Mutating a minibinder against a DUF5615 family PIN-like protein

The starting design is a 78-residue minibinder that lays a four-stranded sheet against a DUF5615 family PIN-like protein from an uncultured Jannaschia species. All structures and outcomes here are computed predictions of the interface, not measurements.

Target sequence: MKLLFDQNLGHRLPLRLADLFPGSTQVRLIDLDRAPDTDIWENAAQEGFAIATRDVDLAEIATLRGAPPLVVWLRGGNSSTAAVEAALRARYVDIVAAEESGAACVEVWW

Starting binder: MIEEVIERFRKEGFELVDLDPADMVFVFRIPESDSEERIARKVERIKRYYRRKGLDVLYQIDKKRGKLEVLVEPIGAQ

The predicted pose of the binder on its target:
Amino acid sequence: MKLLFDQNLGHRLPLRLADLFPGSTQVRLIDLDRAPDTDIWENAAQEGFAIATRDVDLAEIATLRGAPPLVVWLRGGNSSTAAVEAALRARYVDIVAAEESGAACVEVWW
Amino acid sequence: MIEEVIERFRKEGFELVDLDPADMVFVFRIPESDSEERIARKVERIKRYYRRKGLDVLYQIDKKRGKLEVLVEPIGAQ
Repeated sequence: MKLLFDQNLGHRLPLRLADLFPGSTQVRLIDLDRAPDTDIWENAAQEGFAIATRDVDLAEIATLRGAPPLVVWLRGGNSSTAAVEAALRARYVDIVAAEESGAACVEVWW
Repeated sequence: MIEEVIERFRKEGFELVDLDPADMVFVFRIPESDSEERIARKVERIKRYYRRKGLDVLYQIDKKRGKLEVLVEPIGAQ
């Protein structure tokens, strides 16, 4: 599965996580950094991304509209790129299971 | 080092489109004439050069958008 990272997440995350999430990218790198959340959500559905975000608004869209795409809602207090990478690695199995089950949102805490 | 990375990629036909200097992430425009295989060969040559300097070059080719994403980091950063 591949992730679309919110513009507020470190730009090195897609390439650093390519071993687990090949083909991942970041909204700025595909010119969606100024797009409304609904456009980001629709693009992710069309392109086969799950969305990785800290933004409650994207998690709320997921709740209202359902999957796809899965929203991976990052809820840890430490927002460093290293902490986010470690959390996504630690929860990889749970994230894949959420996508396979057709979940709209999976919360990742650290 | 940022200017050196930009110039080395430019010599292979990759023009800078976006840069995050803090994370050492570069986005280049791919020459339309180059196949994905040719792009990979060019970047692998650059990767070997930086490896001798203790740096790893991670990359992803996005032919659909005509972009090359590059991360430069110290070897053993994980």

Binder V25, L58 and L71 rest on a patch formed by target H11, R12, L15 and R16, while binder D20 and D23 hydrogen-bond to H11. Binder Q60 and E69 reach the target's G23 to T25 loop, and binder R65 lies against target I30. Salt bridges join binder D18, K64, K67 and E73 to target R28, E47, D31 and R16, respectively. Each trial mutates the working design, meaning the best so far.

Trial 1 is E69G, in strand 4, and its predicted effect is to reduce binding. The glutamate hydrogen-bonds to target T25 and packs against target L29, whereas glycine only grazes target L15. Binder Q60 also loses its bond to the backbone of target G23. Removing the side chain probably leaves a gap and makes the strand more flexible.

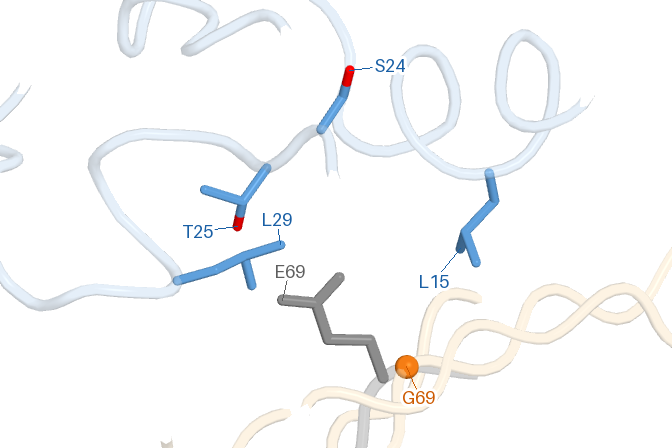
E69G near target L15, S24, T25 and L29, with the old side chain gray, the new one orange and target residues blue. Throughout, dashed lines are the polar contacts of just the one model drawn; the discussion ignores those that don't recur across predictions.

Trial 2, E69V, computes as flat for binding against the working design. Valine cannot bond to target T25, and binder Q60 loses its hold on target G23, but the packing on target L29 survives. Beside the glycine result, this suggests that covering L29 matters more than the hydrogen bond. E69 stays.

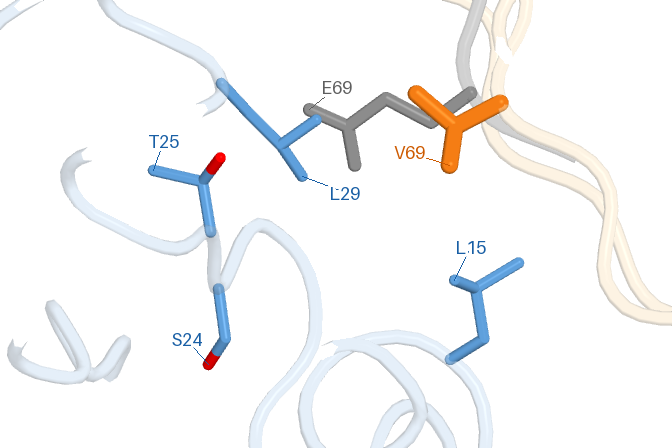
E69V with target L15, S24, T25 and L29.

In trial 3 the binder takes K67H, E73D and Q78D, and the complex is expected to form less readily. H67 gives up the salt bridge to target D31, and D78 loses a faint contact with target R16. D73 pairs with both target R12 and R16, binder R65 picks up D31, and binder Q60 shifts from target G23 to L15. New salt bridges do not guarantee a gain, though no single mutation can be blamed here.

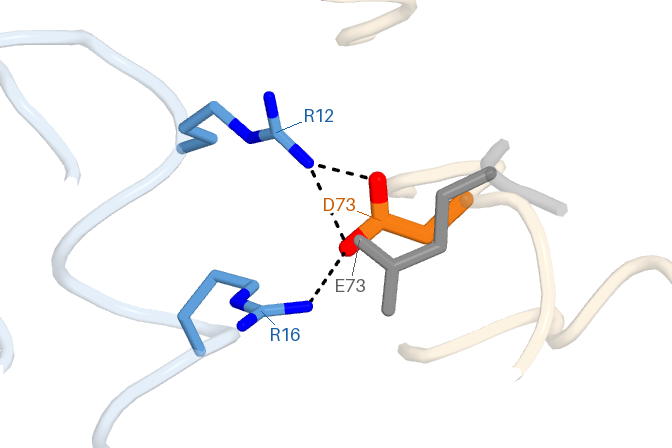
E73D with target R12 and R16.

For L58I in strand 3, trial 4, predicted binding is lower. Both isomers pack on target L15, and binder E69 now does too, so the contacts do not explain the drop. Isoleucine branches closer to the backbone and may fit less well.

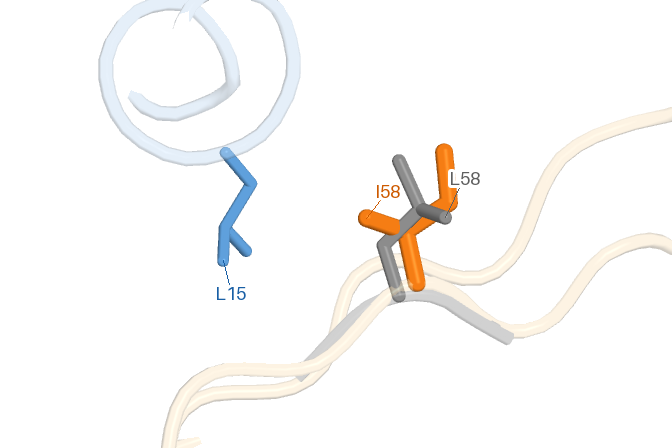
L58I with target L15.

What L71A does in trial 5 is weaken predicted binding. This strand 4 leucine lies across target R12, L15 and R16, while alanine just brushes the first two. Binder D23 and E73 gain polar contacts with R12, but these apparently cannot replace the nonpolar packing. Arginine's long carbon stem is a useful surface for a leucine.

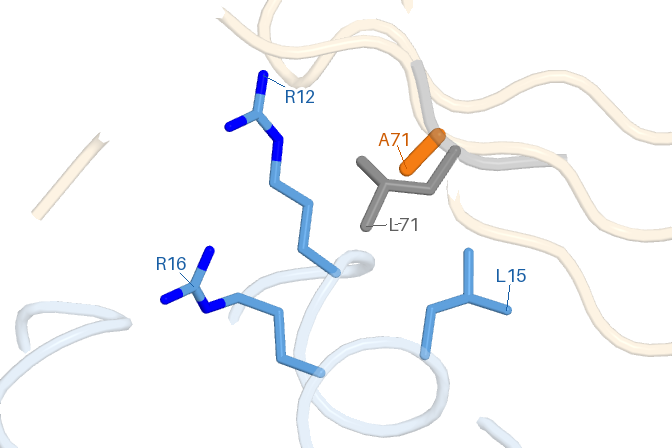
L71A with target R12, L15 and R16.

Trial 6 sets L19F, in strand 1, against the working design, and the computed outcome is negative. Leucine only skims target R28, and phenylalanine makes no lasting contact. Binder E69 loses its packing on target L29, so the larger ring may act indirectly, by shifting the sheet.

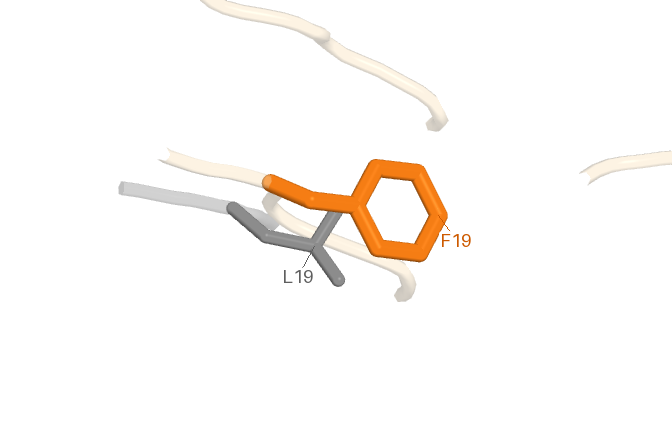
L19F, with no target residue close enough to be drawn.

With D20Q, Y59N and K67E together in trial 7, the complex is predicted to form far less readily. No reliable pose emerges, so only the old contacts can guide us: D20 bonds to target H11, Y59 grazes target L15, and K67 pairs with target D31. A glutamate facing D31 could be repelled, but that mutation is not tested alone.

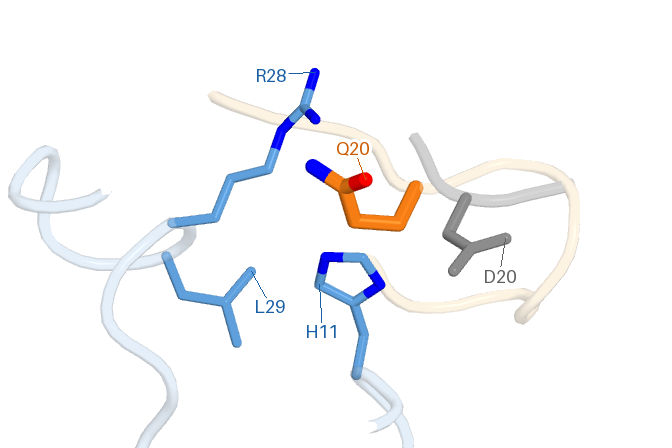
D20Q with target H11, R28 and L29.

For E73H, trial 8, modelled binding is lower. The strand 4 glutamate forms a salt bridge with target R16, which the mostly neutral histidine scarcely reaches. Binder E69 also loses its bond to target T25. An acid seems the better partner for this arginine.

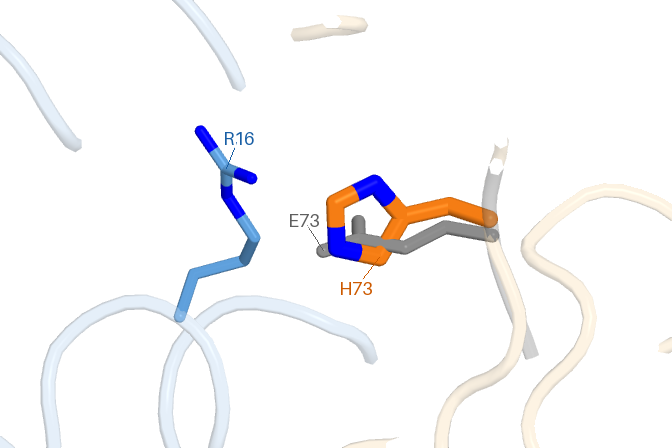
E73H with target R16.

Trial 9 combines D20T, D23P and L58E, and the predicted effect is a large reduction in binding. The variant has no dependable placement on the target. Both aspartates that bond to target H11 are gone, proline constrains the binder's loop, and a charge replaces the leucine on target L15. Any of these could contribute.

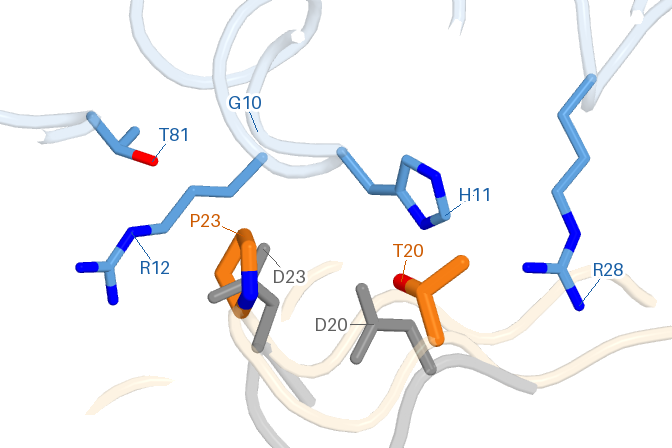
D23P and D20T, laid onto the earlier design's pose, with target H11, R12 and R28.

Trial 10 takes L58E alone, and it computes as negative for binding. Again the pose is uncertain. A carboxylate is probably a poor cover for nonpolar target L15. The loss is smaller than in trial 9, which suggests that D20T, D23P or both add to the cost there.

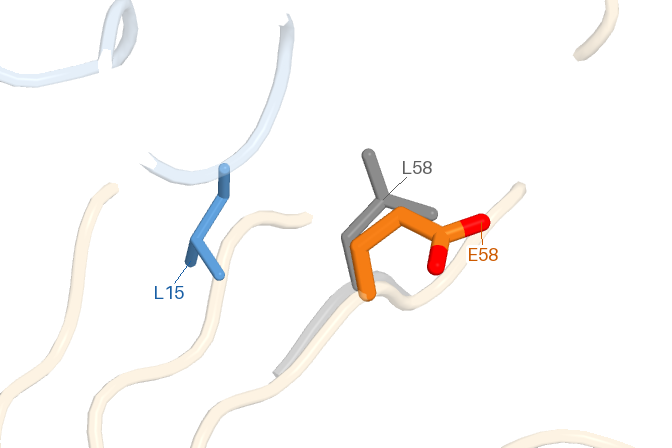
L58E with target L15.

If the binder takes E69D, L71N and E73Y, as in trial 11, the complex is expected to form much less readily. No trustworthy pose is found. Strand 4 shortens its reach toward target T25 and L29, turns polar over target L15 and loses the acid facing target R16. Trials 5 and 8 make the last two plausible causes, without separating them.

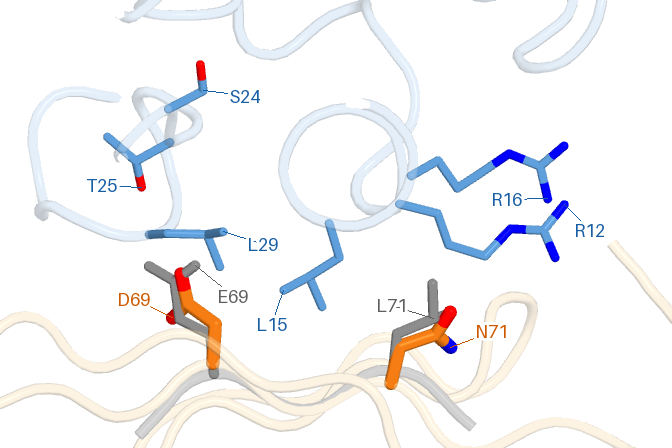
E69D and L71N with target R12, L15, R16, S24, T25 and L29.

For R65S, K67H and E73D in trial 12, predicted binding is lower. The original residues contact target I30, D31 and R16, respectively, and the new contacts cannot be read because the pose is unsettled. Unlike in trial 3, there is no binder R65 to take over D31, which may matter.

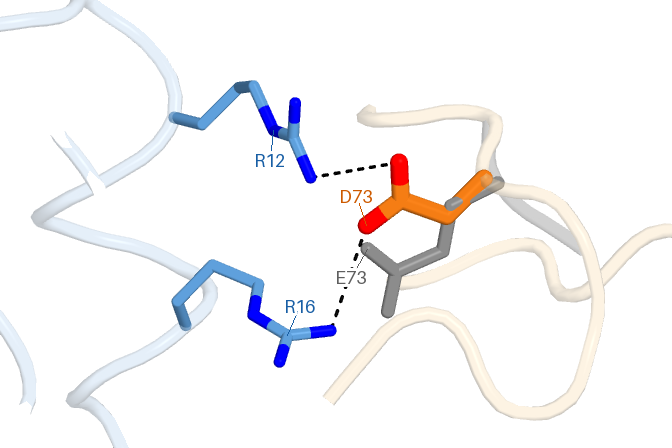
E73D with target R12 and R16.

What D20L does in trial 13 is improve predicted binding. The strand 1 aspartate hydrogen-bonds to and packs on target H11. Leucine gives up the bond but packs on both H11 and target R28, while binder D23 gains a hydrogen bond and packing with H11. The likely lesson is that this site rewards nonpolar bulk when a neighbor can supply the polar contact. D20L enters the working design.

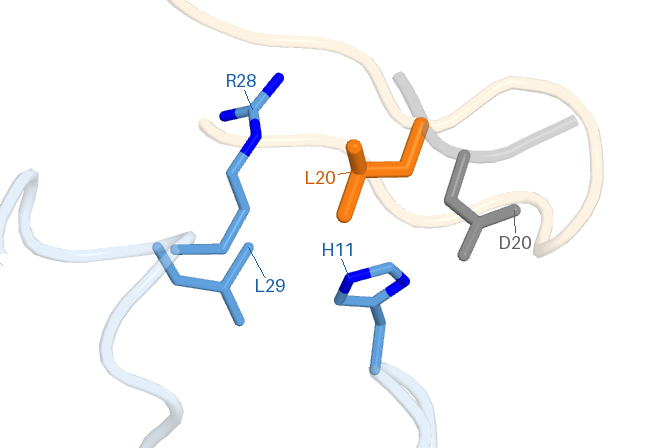
D20L with target H11, R28 and L29.

Trial 14 adds L20I, Q60M and Q78A, and the computed outcome is strongly positive. I20 keeps the packing on target H11 and R28. M60 trades packing and hydrogen bonds to the backbone of target G23 and S24 for light contacts in the same area, and A78 loses a backbone bond to target R16. Elsewhere, binder V27 now packs on target L29, and binder D23 stops packing on H11 but forms a salt bridge with target R12. The sheet may be seating better, although no one mutation can take the credit. All three are carried forward.

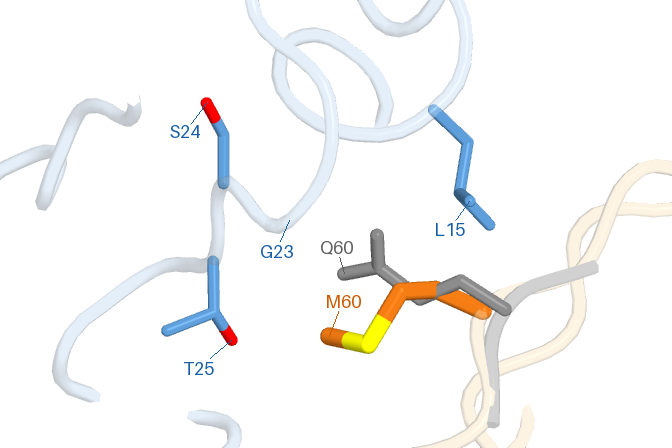
Q60M with target L15, G23, S24 and T25.

With L19M, R65G and L71F in trial 15, the complex is predicted to form far less readily. No convincing pose results. L19 hardly meets target R28, but glycine removes the side chain resting on target I30, and phenylalanine may be too bulky for leucine's place on target R12 and L15. Their shares are unknown.

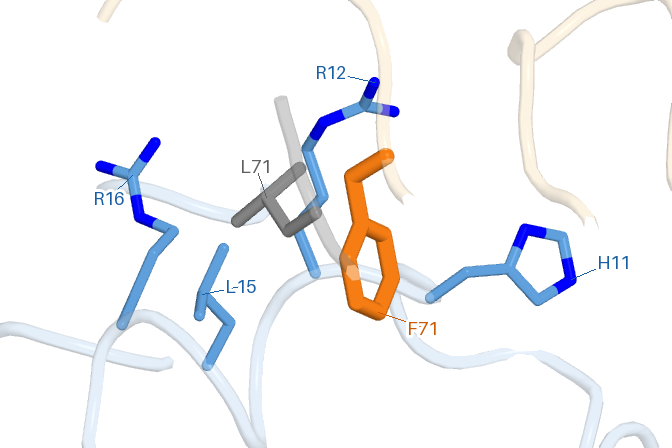
L71F with target H11, R12, L15 and R16.

For R65K, L71M and A77L, trial 16, modelled binding is much lower. K65 loses the contact with target I30, M71 still packs on target R12 and L15, and L77 gains a backbone bond to target R16. Around R12, binder E73 gains a salt bridge while binder D23 loses one and binder V25 loses its packing. The losses at I30 and R12 may explain the drop, but they cannot be assigned to one mutation.

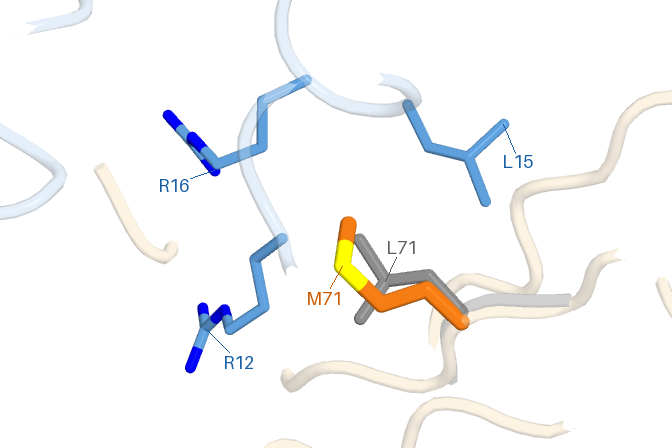
L71M with target R12, L15 and R16.

Trial 17 returns to L58I on the current working design, and its predicted effect is to reduce binding. Either residue packs on target L15, so the contacts give no explanation. The same result in two backgrounds points to a preference for leucine's shape.

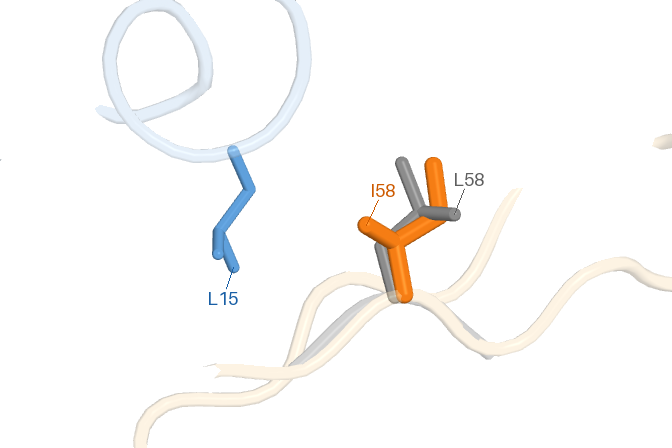
L58I with target L15.

Trial 18, with K64Q, R65K and E69D, computes as negative for binding. Q64 loses the salt bridge to target E47, and K65 leaves target I30 and only brushes E47. The shorter D69 packs on target L15 in place of contacting T25 and L29. Binder I20, L58 and E73 gain contacts, but binder D23, V27 and K67 lose theirs with target R12, L29 and D31. Conservative-looking mutations can together rearrange much of an interface.

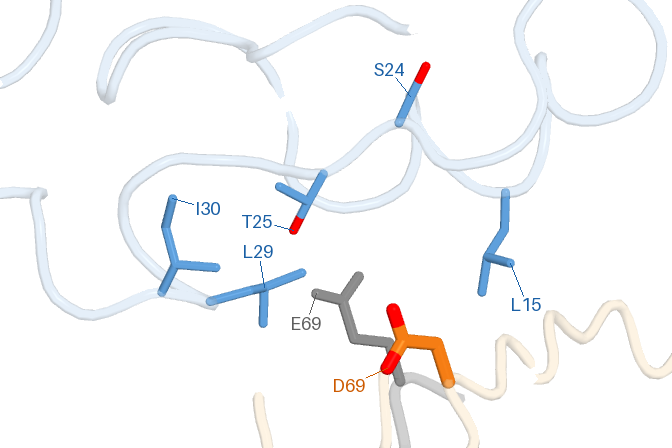
E69D with target L15, S24, T25, L29 and I30.

The best design overall is that of trial 14, which carries D20I, Q60M and Q78A relative to the start. It is predicted to bind far better than the starting design, with a confidently modelled interface.

Final binder: MIEEVIERFRKEGFELVDLIPADMVFVFRIPESDSEERIARKVERIKRYYRRKGLDVLYMIDKKRGKLEVLVEPIGAA

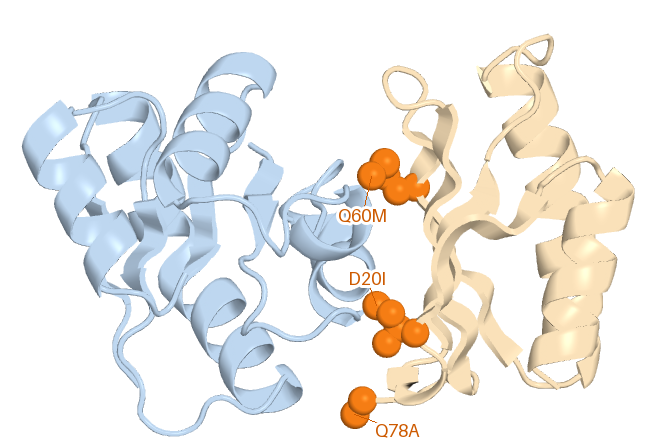
The final complex, with the target pale blue, the binder pale orange and side chains that differ from the start as orange spheres.

The predictions favor a binder with branched nonpolar side chains at the center: isoleucine or leucine at 20 against target H11 and R28, leucine at 58 on target L15, and leucine at 71 across target R12 and L15. Binder V25 and V27 extend this surface to target L29. Position 69 needs a side chain that covers L29, and glutamate and valine serve about equally. Position 60 can do without its hydrogen bonds, at least alongside I20 and A78.

Around that center, the favored design matches the target's charges, with binder D18, D23 and E73 facing target R28, R12 and R16, and binder K64 and K67 facing target E47 and D31. Binder R65 rests on target I30. Of these positions only 73 is tested alone, so the rest is less certain. The predictions argue against glycine at 69, alanine at 71, isoleucine or glutamate at 58, phenylalanine at 19 and histidine in place of the acid at 73.